The starting design is a nanobody that meets its target, a thioredoxin domain-containing protein from candidate division MSBL1, through CDR3 and one face of its framework.

Target sequence: MDDTVELNDKNFVEEVLEHDGPVFVDFWGSWCTACQQMEPVVTELEKKYDGEEIKIGHLNIDKNPQISSKYEIEETPTHILFENGEVVERQMGAMAKRQLEKMFQKVLDG

Starting nanobody: QVQLQESGGGLVQAGGSLRLSCAASGTTSDILAMGWYRQAPGKERELVASINIDGSTKYADSVKGRFTISRDNAKNTVYLQMNSLKPEDTAVYYCAVHRRSEEYPYSYKIYWGQGTQVTVSS

Predicted complex (target, then binder):
Amino acid sequence: MDDTVELNDKNFVEEVLEHDGPVFVDFWGSWCTACQQMEPVVTELEKKYDGEEIKIGHLNIDKNPQISSKYEIEETPTHILFENGEVVERQMGAMAKRQLEKMFQKVLDG
Amino acid sequence: QVQLQESGGGLVQAGGSLRLSCAASGTTSDILAMGWYRQAPGKERELVASINIDGSTKYADSVKGRFTISRDNAKNTVYLQMNSLKPEDTAVYYCAVHRRSEEYPYSYKIYWGQGTQVTVSS
């Protein structure tokens, strides 16, 4: 069972904030070219960390104004790492695979 | 900072037409795409139509053949011609602009208008 989930305004609290363990959230936009270029990288990491103690979710900010506004998502891509309902790390803009892995390792090691 | 001014919404009978306009002002360099989204009460916000700087367009299936998006790059203005309107088209319509970020590498800033109501009566 992979832990990747499509997040939306209705399920975010249950799937992210109430989740027992770390949750990595990819905030993306339908017209974001950088998000499209990052898609293979994120997909590779989803497969690599499938079965690990990190949950991965994706939220389309165009469709989900409530959560997007709450976390002040003004740029895409934006990646936020949650743990125990709190933001642990936040990165704006496209990142290399190595930078994303550093975010994952931060919560898996700790 | 980009400001968006929408206009052209209102009340119209089914079968009628409206034309929405959205003018972008402020820091308008590097606008890469402009478009329209809509949200009806209790529904997810959805893309209606968008147009990239290269002129390519995208439409929601529910509006194909009835709506036409166009832009005037010199004025940084996008238009939505809405024909054959149906009660199902009733929603708040939001203009959206995506531009390249100057603050973060490979990042795009998203700007939203405040919305304009379109109401289609039967």

Residues are numbered sequentially along each chain, without an antibody scheme. All structures and binding outcomes here are predicted, not measured.

Binder residues 106 to 110 form backbone hydrogen bonds with target A94, T76 and E74, while binder S101, S107 and K109 gather around target E75. Binder Y37, L47, S50 and H98 surround target W31, and the framework also rests against target D62, K63 and P65. Each mutant is compared with its parent, the best design up to that point.

## Y108->K

Binder Y108 lies against target C32, T33 and A34 and shares a backbone hydrogen bond with T76. The Y108->K mutant's predicted affinity sinks below the parent's. No reliable complex emerges, perhaps because a charged side chain suits this uncharged patch poorly.

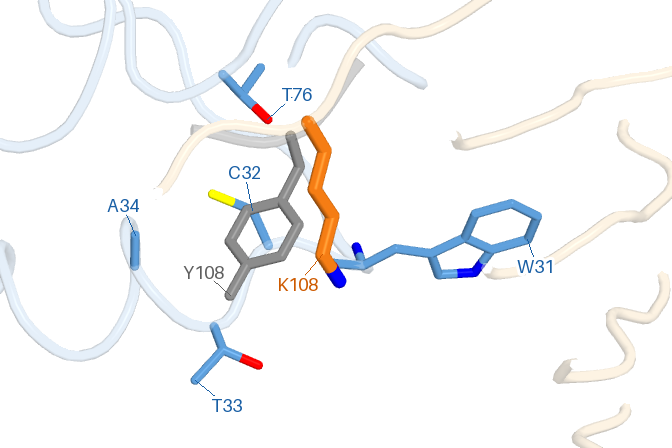
Y108->K near target W31 to A34 and T76, with the old side chain gray, the new one orange and target residues blue. The close-ups each come from a single predicted structure, whose polar contacts are dashed; only those that persist from model to model count as bonds in the text.

## N52->P/P105->E

Binder N52 has no persistent contact, and P105 only grazes target G93 and A94. Carrying both changes, the binder is expected to attach with equal firmness. P52 brushes target W31 and E105 remains peripheral, so probably neither bears much load.

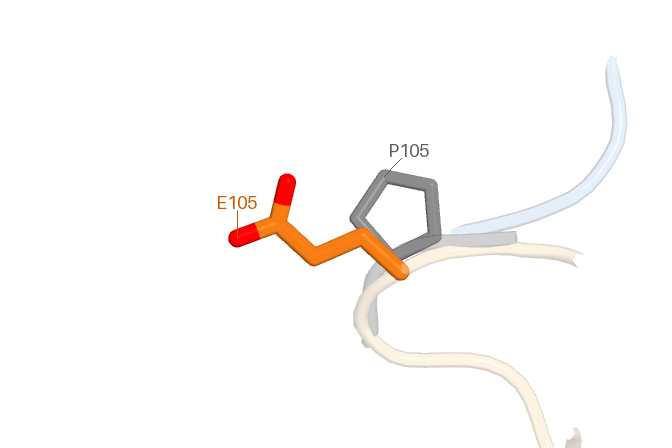
P105->E, with no target residue close enough to draw.

## E103->N/Y108->K

Binder E103 sits near the like charge of target E75, and Y108 covers target C32 to A34. If we introduce this pair, the prediction is looser binding. Again no dependable pose is found. Lysine at 108 suffices for that by itself, and removing the nearby repulsion does not rescue it.

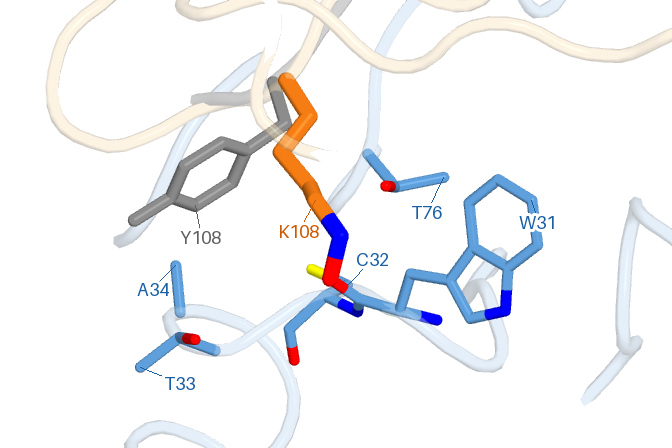
Y108->K beside target W31 to A34 and T76.

## P105->V

Binder P105 lies at the fringe of target G93 and A94. With valine, predicted affinity stays level with the parent's. V105 forms a backbone hydrogen bond with A94, but this brings no evident advantage.

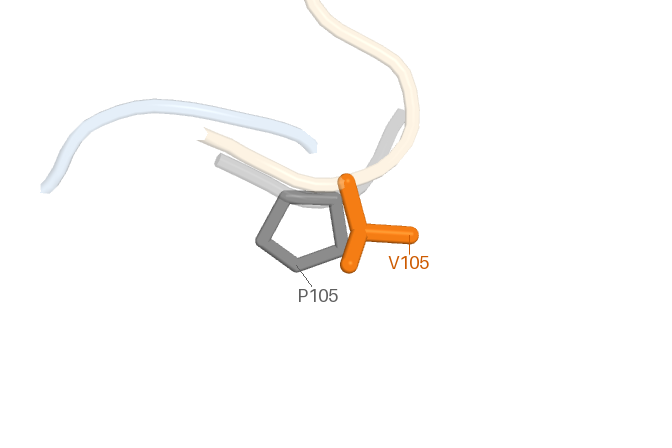
P105->V, with no target residue within drawing range.

## S50->F/K58->W

Binder S50 touches target W31, while K58 has no lasting partner. Carrying these aromatics, the binder is predicted to attach less firmly. The complex cannot be placed with confidence. Crowding around W31 is plausible, but either change could be responsible.

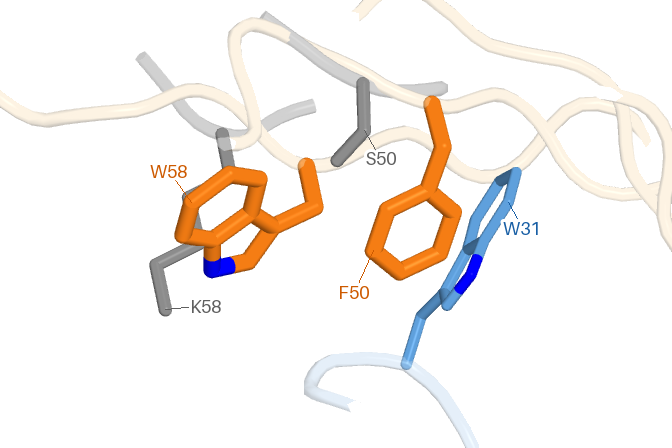
S50->F/K58->W near target W31.

## Y106->V/K109->R

Binder Y106 bonds to target A94 through its backbone, and K109 forms salt bridges with target E74 and E75. With both replaced, we expect steady binding. These interactions survive, presumably because the first needs no particular side chain and arginine keeps the charge for the second.

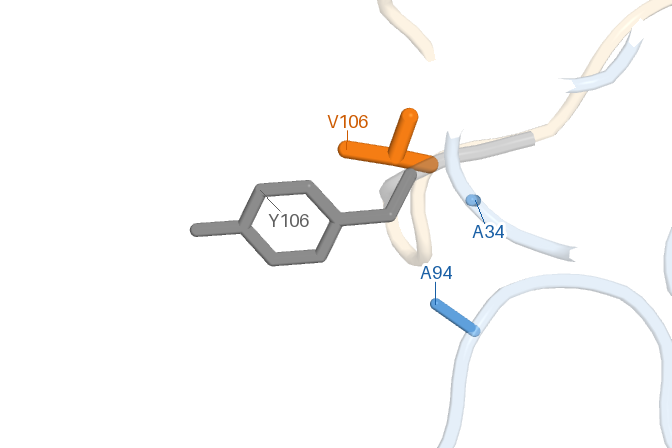
Y106->V beside target A34 and A94.

## Y104->F/K109->R

Binder Y104 rests on target E75 and M92, and K109 pairs with the target's E74 and E75. This mutant's computed affinity stays level with the parent's. Both replacements reproduce the old contacts, suggesting that the tyrosine hydroxyl is dispensable.

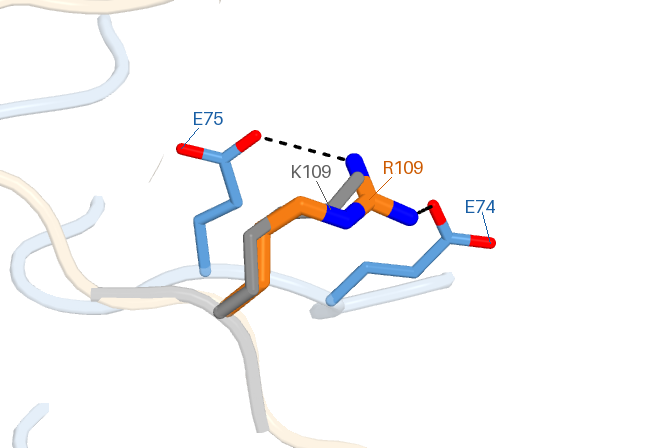
K109->R facing target E74 and E75.

## Y104->E/Y106->S

Binder Y104 covers target E75 and M92, while Y106 holds the backbone of target A94. The mutant is modelled to attach with equal firmness. E104 largely withdraws, whereas S106 keeps the backbone bond and adds hydrogen bonding and close contact with A94. Either these effects offset each other or neither ring matters much.

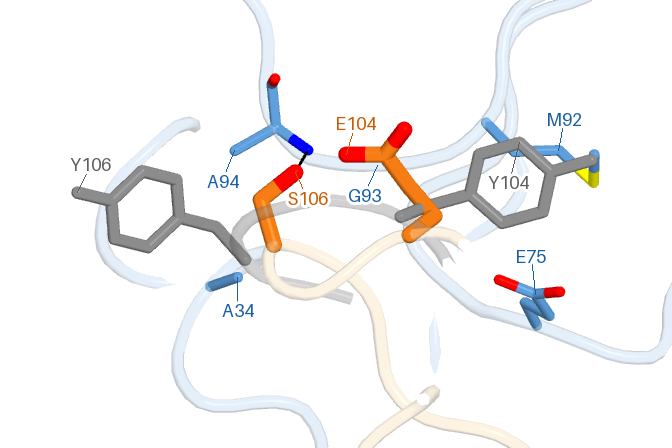
Y104->E/Y106->S among target A34, E75, M92, G93 and A94.

## Y108->V/I110->Y

Binder Y108 lies along target C32 to A34, and I110 touches target I61; their backbones pair with target T76 and E74, respectively. If we introduce both changes, the prediction is tighter binding, and this mutant becomes the parent.

The backbone pairing persists. V108 gives up the ring's contacts, while Y110 touches I61 and T76 and hydrogen bonds to the latter. Binder R45 also gains a bond to the backbone of target I61. Redistributing bulk may seat the loop better, though the two contributions cannot be separated.

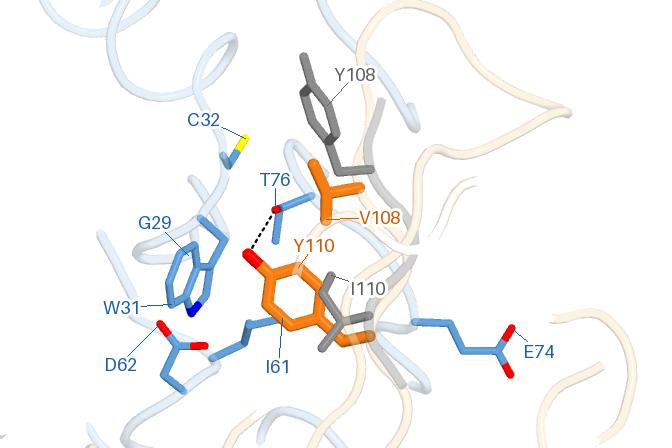
Y108->V/I110->Y among target W31, C32, I61, E74 and T76.

## H98->Y

Binder H98 contacts target W31. The H98->Y mutant's predicted affinity rises far above the parent's, and the change is carried forward.

Y98 lies against both S30 and W31 and hydrogen bonds to target D62, while binder Y37 loses its bond to that aspartate. Binder Y110 also gains bonds to the backbone of target G29 and S30. Tyrosine's greater reach probably lets one residue cover the tryptophan and donate a hydroxyl hydrogen bond to the carboxylate.

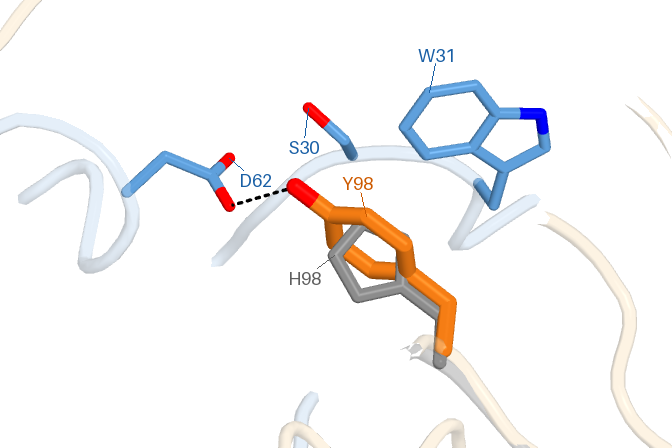
H98->Y beside target S30, W31 and D62.

## S50->E/Y110->G

Binder S50 now only skims target W31, whereas Y110 spans target G29, S30, I61 and E74 to T76. Carrying this pair, the binder is expected to attach with equal firmness, so the parent stands. G110 loses nearly all those contacts, while E50 leans on W31 and hydrogen bonds to it. Compensation is possible, or the ring at 110 may matter less than its contacts imply.

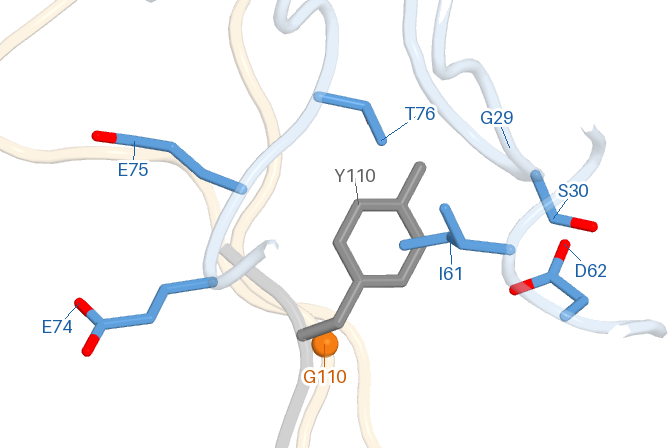
Y110->G amid target G29, S30, I61 and E74 to T76.

## S107->G/V108->Y

Binder S107 hydrogen bonds to target E75, and V108 touches target C32 while pairing with the T76 backbone. With these changes, we predict much looser binding. G107 makes only glancing contacts, Y108 lies against target A34, and binder Y98 loses its hold on target S30 and D62. A more flexible backbone beside a bulkier side chain may shift the loop and disturb the Y98 site.

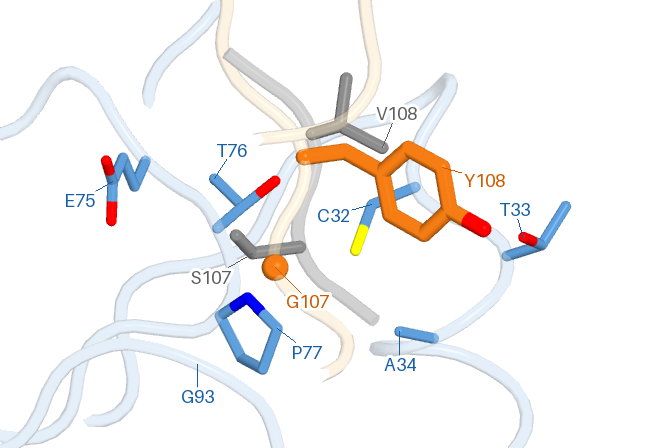
S107->G/V108->Y near target C32 to A34 and E75 to P77.

## P105->Y/Y110->I

Binder P105 now touches target G93 and bonds to the A94 backbone, while Y110 reaches from target G29 to T76. Predicted affinity stays level with the parent's. Y105 keeps the A94 bond, and I110 retains target I61, E75 and the E74 backbone pairing. The hydroxyl bonds of Y110 thus appear dispensable here.

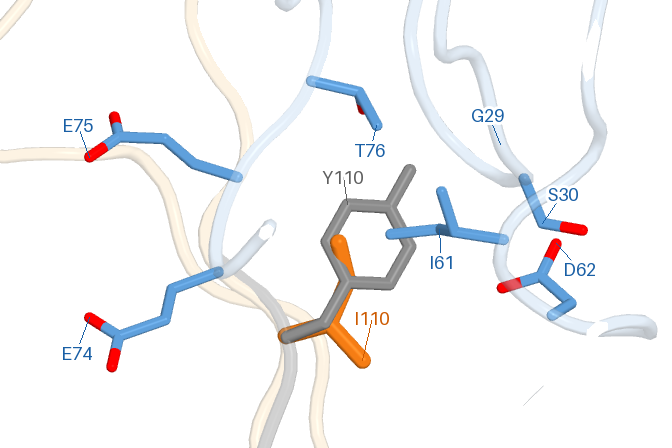
Y110->I near target G29, S30, I61 and E74 to T76.

## Y104->K/S107->A

Binder Y104 rests on target E75 and M92, and S107 bonds to E75. This mutant is computed to attach less firmly. K104 lies against target M92 and G93 without pairing with the glutamate, A107 cannot offer a side-chain hydrogen bond, and binder S101 also releases E75. That collective loss around E75 may explain the decline.

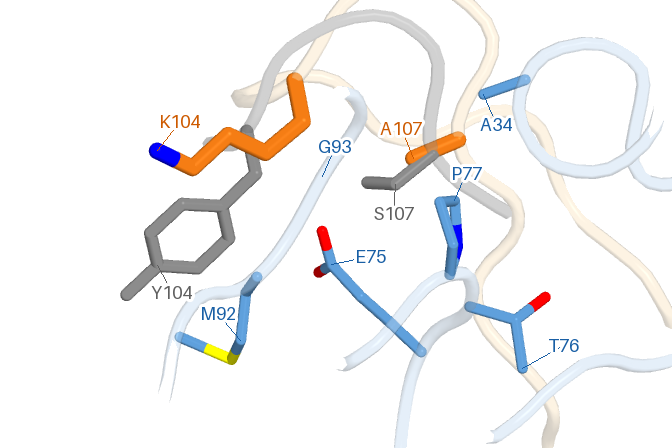
Y104->K/S107->A near target E75, T76, P77, M92 and G93.

## N52->D/S107->T

Binder N52 now touches target W31, and S107 bonds to target E75. If we introduce both changes, the expectation is steady binding. D52 keeps the W31 contact, while T107 trades the E75 bond for contact with target T76, P77 and G93. That particular bond therefore seems replaceable.

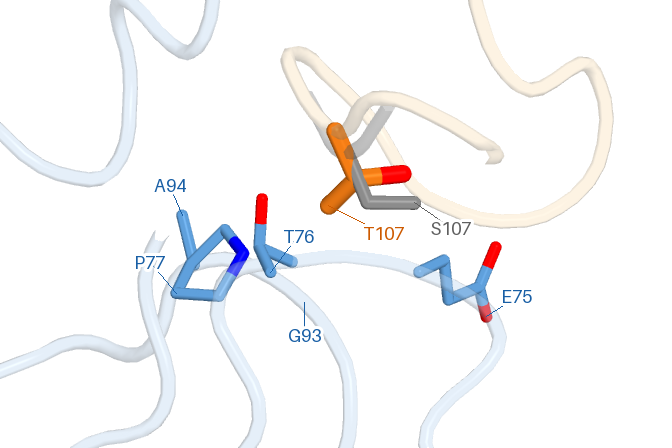
N52->D/S107->T, showing position 107 near target E75 to P77, G93 and A94.

## Y106->T/Y110->I

Binder Y106 leans on target A94, and Y110 bridges target G29, S30, I61 and T76. The mutant's modelled affinity stays level with the parent's. T106 moves against target T33 and A34, bonding to the latter's backbone, and I110 keeps I61 and E74 to T76. Binder P105 and S107 lose their bonds to target A94 and E75, so the loop seems to exchange comparable contacts.

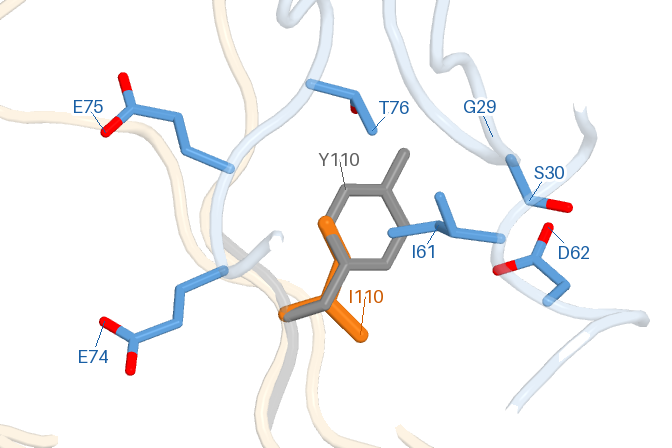
Y110->I beside target G29, S30, I61 and E74 to T76.

## Y104->F/Y106->G

Binder Y104 touches target E75 and M92, and Y106 touches target A94. Carrying both changes, the binder is predicted to attach more firmly, and they are retained.

F104 extends its contact to target G93, and G106 forms backbone hydrogen bonds with target T33 and A34. Binder S107 bonds to the target's T76 backbone, and binder E103 no longer sits close to E75. Glycine may let the loop settle against the start of the target helix. Y104->F made no evident difference alongside K109->R in an earlier parent, which hints at glycine's role without isolating it.

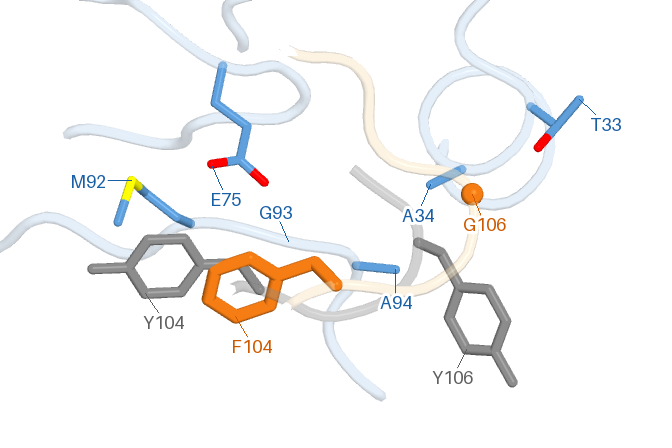
Y104->F/Y106->G among target T33, A34, E75 and M92 to A94.

## What the target asks of a binder

The best design carries H98->Y/Y104->F/Y106->G/Y108->V/I110->Y. Its interface is confidently modelled, and its predicted binding is far stronger than the starting design's.

Final nanobody: QVQLQESGGGLVQAGGSLRLSCAASGTTSDILAMGWYRQAPGKERELVASINIDGSTKYADSVKGRFTISRDNAKNTVYLQMNSLKPEDTAVYYCAVYRRSEEFPGSVKYYWGQGTQVTVSS

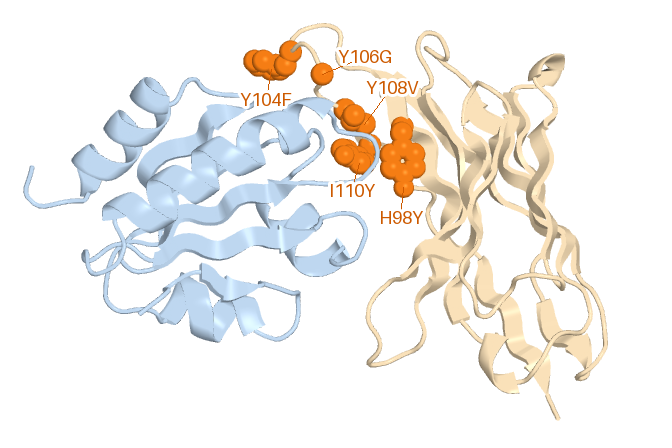
The final complex, with the target pale blue, the binder pale orange and side chains that differ from the start as orange spheres.

Most clearly, the predictions favor tyrosine at binder position 98, covering target W31 and bonding to D62. They also favor a CDR3 whose backbone meets target T33, A34, T76 and E74, supported by framework Y37, R45 and W112 around target I61 to P65. Phenylalanine at binder 104 with glycine at 106 suits this arrangement, as do serine or threonine at 107 and a compact, nonpolar valine at 108. Lysine and arginine both serve at 109, facing the target's glutamates, while 105 and 110 accept varied side chains.

The predictions argue against lysine at binder 108 and against three combinations: large aromatics at 50 and 58, glycine at 107 with tyrosine at 108, and lysine at 104 with alanine at 107.